# Nanobody designs against ribosome-binding factor A

The target is bacterial ribosome-binding factor A.

Target sequence: MSLRNERVRKTLMKEISDIILREIKDPNLSGVVSITDVEVSSDNSSARVYFSVFGDENAKKATAKALENNVSKIRHEVGKRIRLRHTPALHFVEDNSLERGAKVTELLNKISRGEI

Starting nanobody, numbered sequentially: QVQLQESGGGSVQAGGSLRLSCVASGSDIIVILFDWYRQAPGKQRELVAGIYIDGDTNYGDFVKGRFTISRDNAKNTVYLQMDSLKPEDTAVYYCAALILRNGVQVMAYWGHGTQVTVSS

All structures and binding outcomes here are computed predictions, not measurements.

## CDR2 and its neighbouring loops

Q: Quick sanity check on the binder mutations N58->H + A96->P: predicted gain, loss, or wash?

A: Wash. Neither this design nor the parent sequence, the best so far, docks in a reliable position, so there are no contacts to compare.

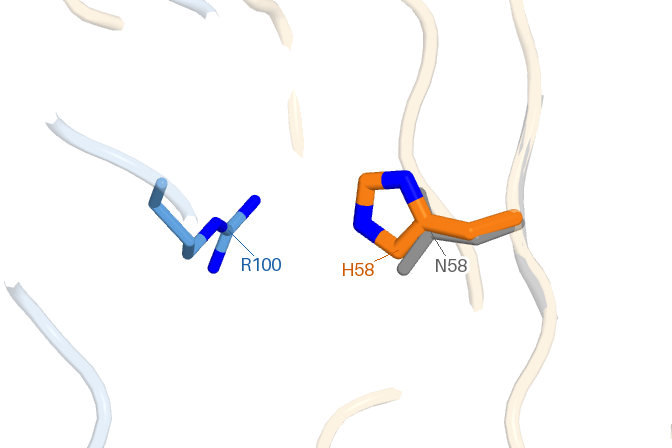
N58->H near target R100, with the old binder overlaid on the new pose, the old side chain gray, the new one orange and target residues blue. Each close-up shows one of several predicted models, with close polar atoms joined by dashes; the description keeps to bonds found in a majority of the models.

Q: Does D54->V + D56->N leave predicted binding intact?

A: No, it impairs it. CDR2 gives up two negative charges, but without a dependable pose the loss cannot be traced to a contact.

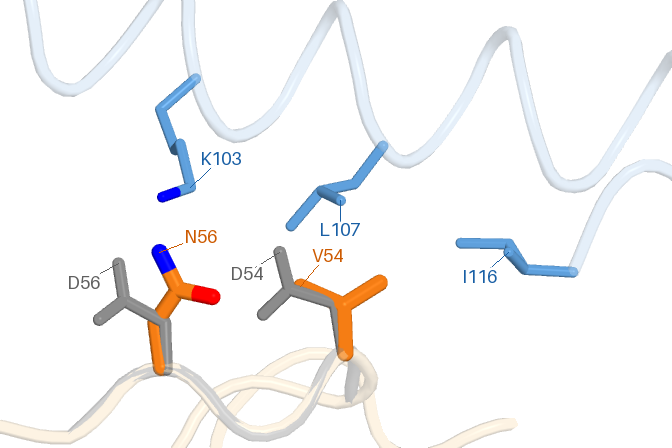
D54->V + D56->N overlaid near target K103, L107 and I116.

Q: Would the I32->R + Q105->F variant be expected to bind less well than the parent sequence?

A: Yes, less well. CDR1 gains a charge and CDR3 an aromatic ring, and the binder's placement stays uncertain.

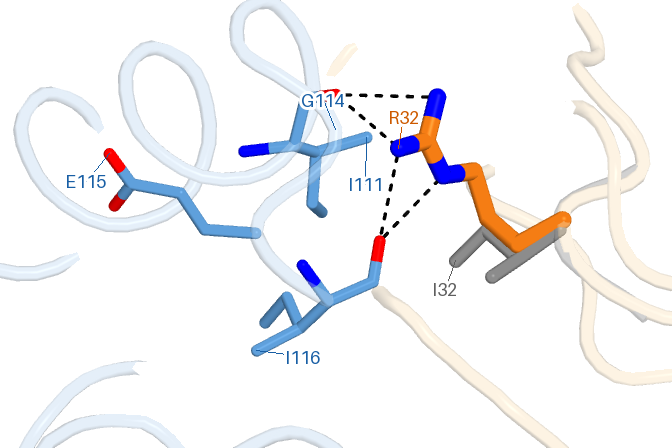
I32->R overlaid near target I111, E115 and I116.

Q: Is I32->L + D54->M + V106->T a predicted gain, loss, or wash?

A: Loss. CDR2 becomes more hydrophobic and CDR3 more polar, with no settled interface to explain the drop.

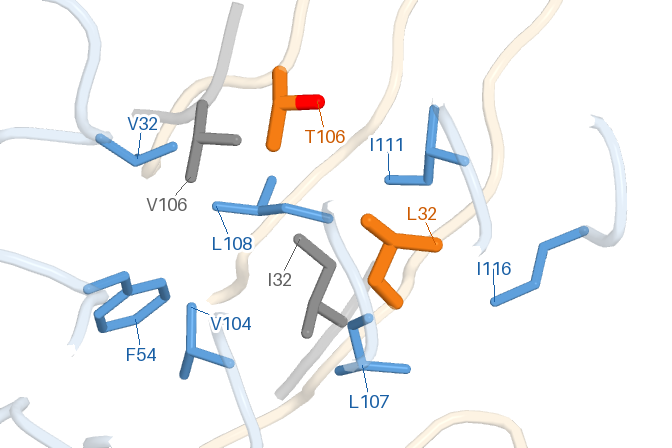
I32->L + V106->T with target V32, F54, L107 and I111.

Q: Does modelled binding survive Y52->L + V106->T?

A: Yes, essentially untouched. A defined pose does appear, with binder L52 against target K103 and L107, and binder T106 grazing target L108. It brings no clear advantage, so the parent sequence stays.

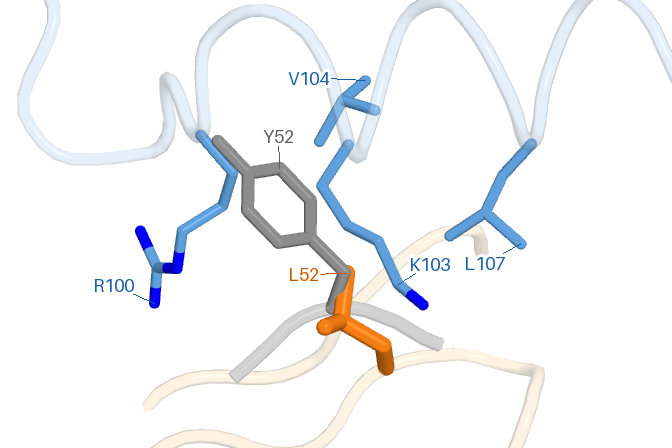
Y52->L with target R100, K103, V104 and L107.

Q: Would Y52->E + D54->E + V106->Y be predicted to bind less well than the parent sequence?

A: Yes, less well. CDR2 is more acidic and CDR3 bulkier, but no trustworthy pose shows which matters.

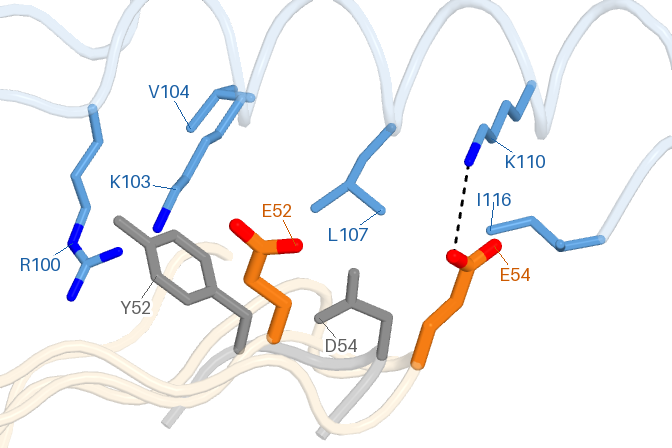
Y52->E + D54->E with target R100, K103, L107 and K110.

Q: Quick check on D35->L + Y52->F: computed gain, loss, or wash?

A: Loss. The binder sheds a carboxylate and a hydroxyl, and its position remains too uncertain to say why that hurts.

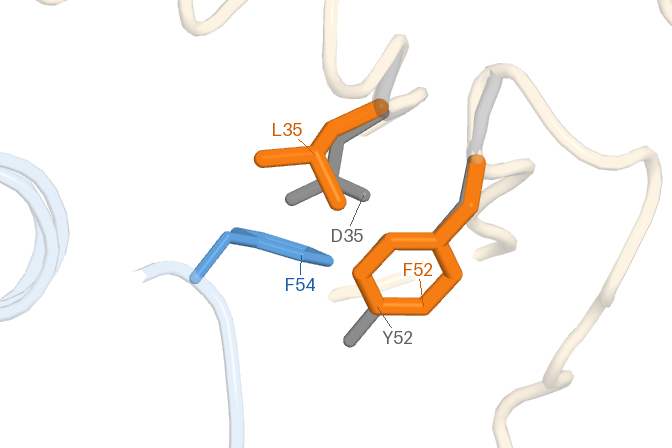
D35->L + Y52->F overlaid near target F54.

Q: Does I53->Y + L98->I preserve predicted binding?

A: Yes, it is much the same. Adding a ring to CDR2 and shifting a branch in CDR3 yields no clear docking position.

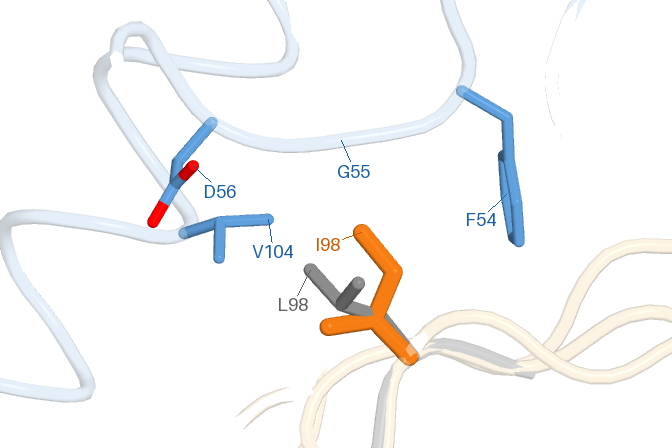
L98->I overlaid near target F54, D56 and V104.

Q: Should L33->V + N58->E bind less well than the parent sequence in the model?

A: No, about as well. The shorter CDR1 side chain and added CDR2 acid leave the pose unresolved, and the starting sequence remains the parent.

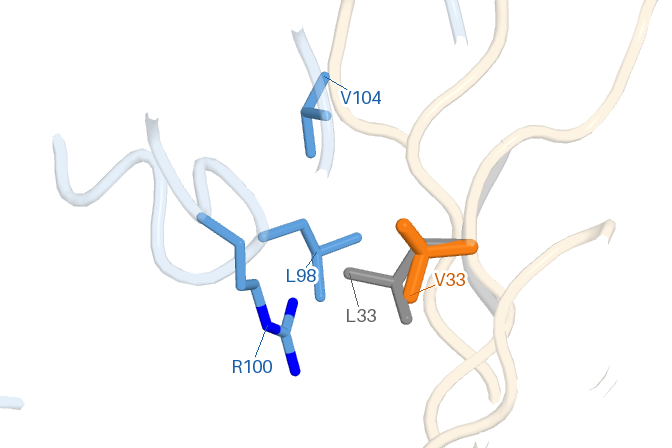
L33->V overlaid near target L98, R100 and V104.

## CDR3 and the target's strand and helices

Q: Quick check on I32->V + V104->R + Q105->I: predicted gain, loss, or wash?

A: Gain, and this becomes the parent sequence. A pose emerges in which binder V32 rests on target L107, and binder R104 forms a backbone-to-backbone hydrogen bond with target V33, on a strand. Binder I105 nestles against target I20, L21 and V33. That hydrophobic patch plausibly suits isoleucine better than polar glutamine, though no mutation is tested alone.

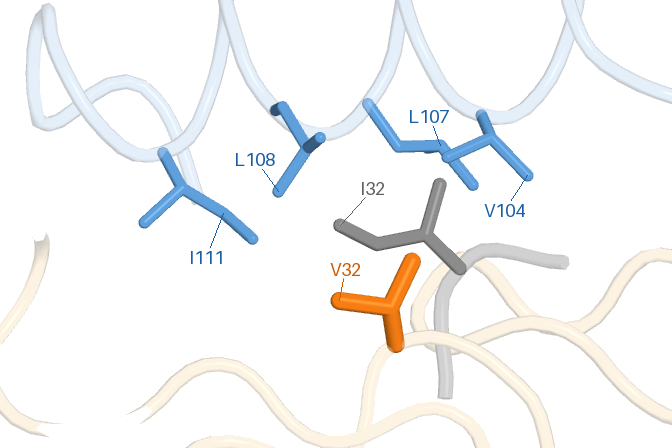
I32->V with target V104, L107, L108 and I111.

Q: Does I53->L + G103->S + R104->V leave computed binding intact?

A: Yes, essentially untouched. Binder residue 53 moves from target L107 to I111, which binder L100 now also meets. Binder residue 103 loses its faint touch on target V32, and binder residue 104 its bond to target V33. Gains and losses may cancel, and the parent sequence stays.

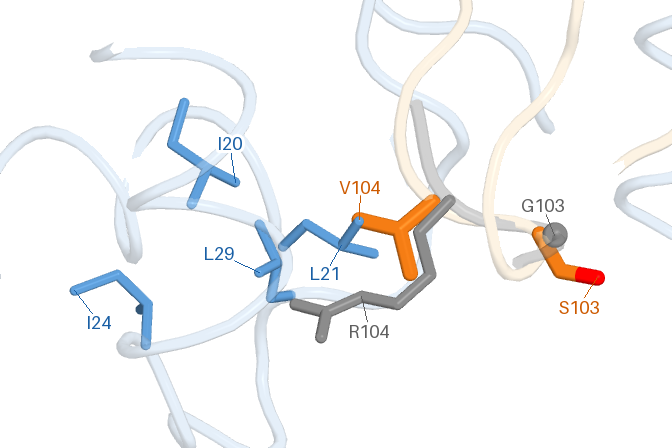
G103->S + R104->V with target I20, L21, I24 and L29.

Q: Would G103->T + A108->R be expected to bind less well than the parent sequence?

A: No, far better, and both mutations carry forward. Binder M107 gains packing on target M13. However, binder T103 only brushes target V32, as glycine did, and binder R108, replacing an alanine with no lasting contact, sits near the like charge of target R100. These contacts do not explain so large a gain.

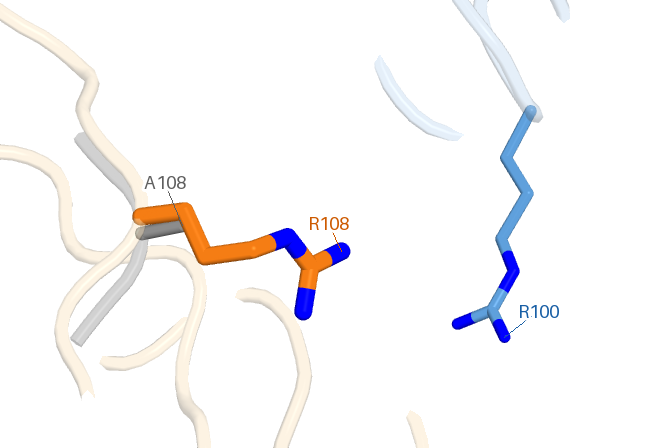
A108->R with target R100.

Q: Is R104->V + I105->E + R108->A a modelled gain, loss, or wash?

A: A large loss. The pose is no longer reliable. In the parent sequence, binder R104 lies against target L21 and hydrogen-bonds to the backbones of L21 and V33, while binder I105 covers target I20, L21 and V33. A charge on that greasy patch is a likely culprit, since R104->V was tolerated in an earlier combination, but undoing R108 may also contribute.

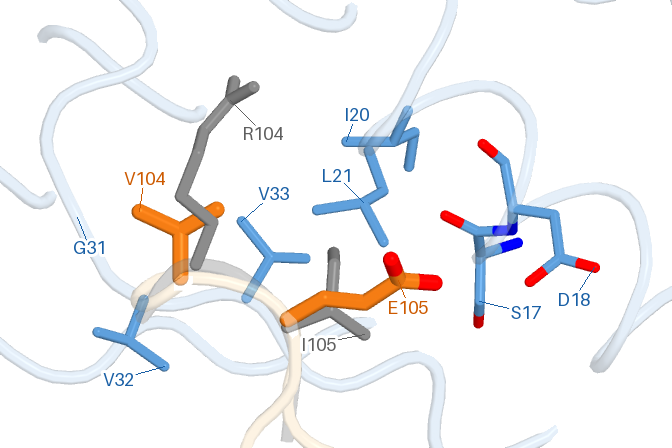
R104->V + I105->E laid onto the earlier pose, with target I20, L21 and V33.

Q: Does D54->E + V106->I keep predicted binding intact?

A: Yes, and it improves it, giving a new parent sequence. Binder residue 54 stays on target L107, adds I116 and switches its salt bridge from K103 to K110. Binder residue 106 keeps target V32 and F54 and its hydrogen bonds to V33 and S34, but trades packing on S34 for L108. Binder M107 gains target I35, while binder D56 stops packing on target K103. Each new side chain is one carbon larger, and the extra reach probably helps.

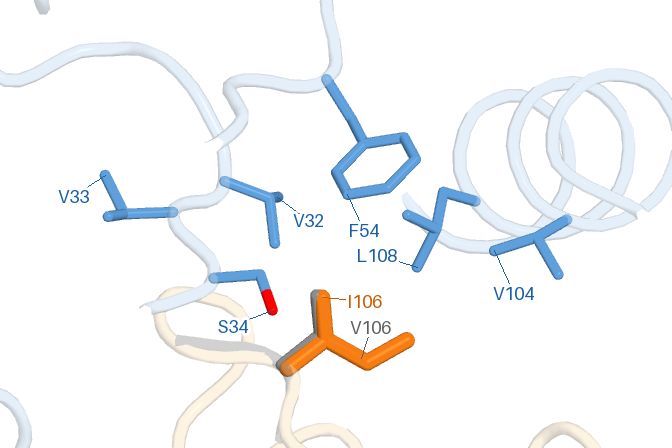
V106->I with target V32, V33, S34, F54 and L108.

## CDR2 and CDR3 beside the target's charged residues

Q: Would Y52->Q + N58->F be predicted to bind less well than the parent sequence?

A: Yes, far less well. Binder Q52 touches target K103 and L107 as tyrosine did, and binder F58 loses only asparagine's glancing contact with target R100. Glutamine may cover that surface less well than a ring, but the contacts alone do not account for the drop.

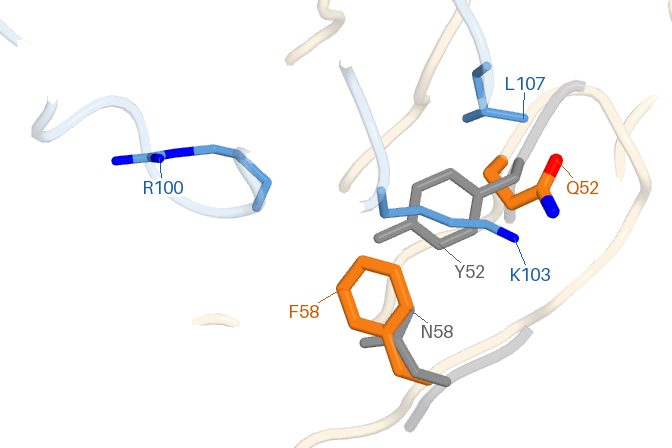
Y52->Q + N58->F with target R100, K103 and L107.

Q: Quick check on R101->K + N102->Y: predicted gain, loss, or wash?

A: A large loss. Both binder positions still touch target L21, but K101 lacks arginine's salt bridge to target D18. Binder M107 also leaves target M13 and I35. Moving a positive charge away from target R22 and adding a contact between binder L100 and target V32 evidently do not compensate.

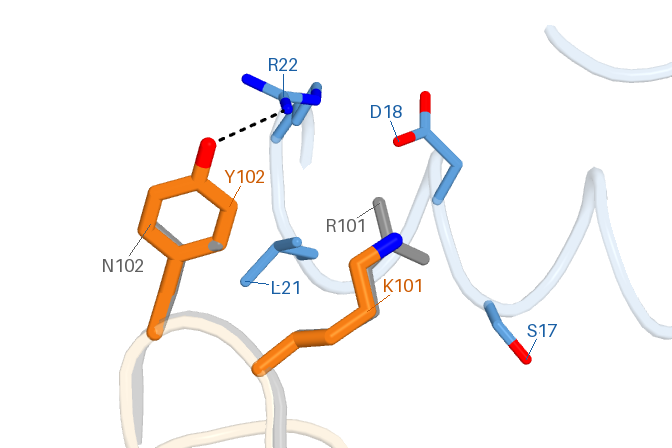
R101->K + N102->Y with target S17, D18, L21 and R22.

Q: Does modelled binding survive E54->D + R104->E?

A: No, it is badly impaired. The pose shifts: binder residue 104 leaves target L21 and V33 for a backbone bond with F92, and binder R101 abandons target D18 and L21 for E68. Binder D54 returns to target K103, losing K110 and I116. Earlier parents held their pose with D54, so the charge reversal at 104 is the stronger suspect.

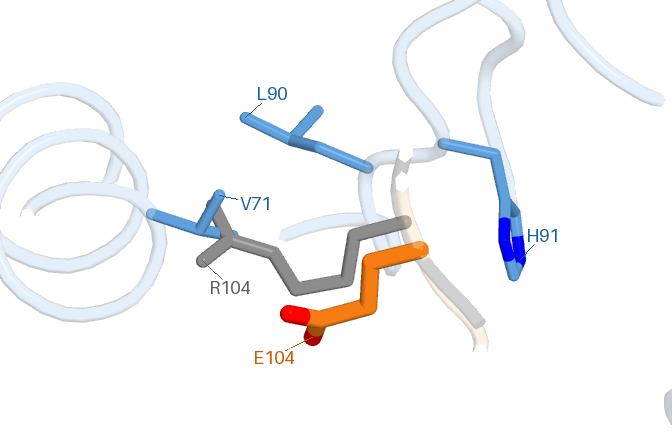
R104->E near target V71, L90 and H91, with the old binder overlaid on the new pose.

Q: Would R101->Q + T103->V be expected to bind less well than the parent sequence?

A: Yes, far less well. Neutral binder Q101 stays on target L21 but loses the D18 salt bridge, while binder V103 skims target V32 as threonine did. Binder R104 moves its hydrogen bond from target L21 to I24, and binder M107 loses target I35. Both designs that replace R101 lose the bridge and fare badly, suggesting that it matters, though each carries a second mutation.

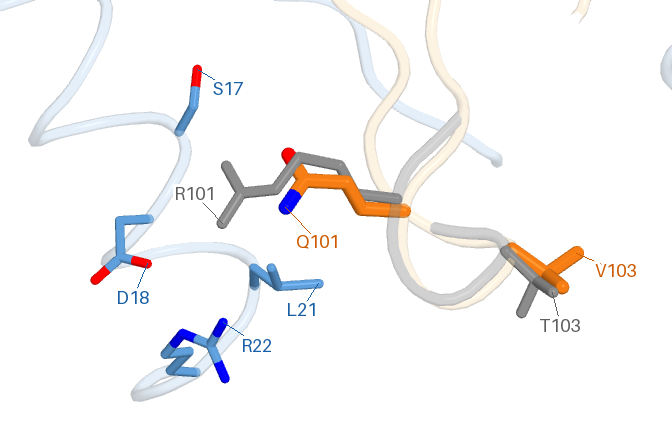
R101->Q + T103->V with target S17, D18, L21 and R22.

## The whole interface

The best design carries I32->V + D54->E + G103->T + V104->R + Q105->I + V106->I + A108->R. It has a well-defined pose and is predicted to bind far better than the start.

Final sequence: QVQLQESGGGSVQAGGSLRLSCVASGSDIIVVLFDWYRQAPGKQRELVAGIYIEGDTNYGDFVKGRFTISRDNAKNTVYLQMDSLKPEDTAVYYCAALILRNTRIIMRYWGHGTQVTVSS

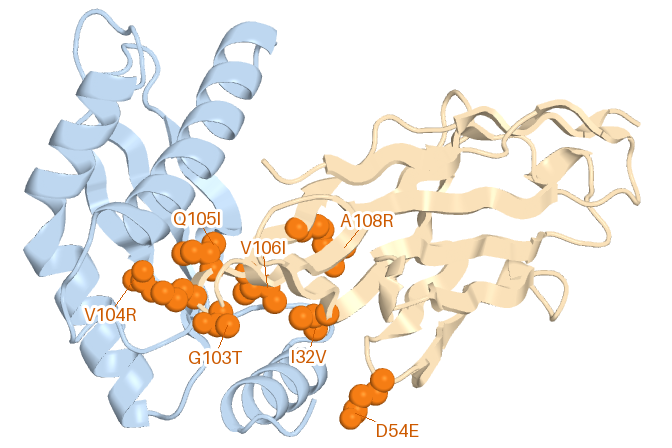
The final complex, with the target pale blue, the binder pale orange and side chains that differ from the start as orange spheres.

The predictions favor a CDR3 whose backbone pairs with the target strand at V33 and S34, through binder positions 104 and 106. Hydrophobic side chains surround that pairing: binder I105 on target I20, L21 and V33, binder I106 on target V32, F54 and L108, and binder M107 on target M13 and I35. The target helix bearing V104, L107, L108 and I111 takes further nonpolar packing from binder I30, V32, Y52, I53, L98 and L100.

Around this core, the models favor complementary charges. Binder R101 pairs with target D18, and binder D35, E54 and D56 pair with target R100, K110 and K103, respectively. Binder R104, T103 and R108 are worth keeping, although contacts do not explain the benefit of the last two.

Judging from mutations made in combination, the predictions argue against acids at binder positions 104 and 105, replacing R101 even with lysine, and pairing glutamine at 52 with phenylalanine at 58.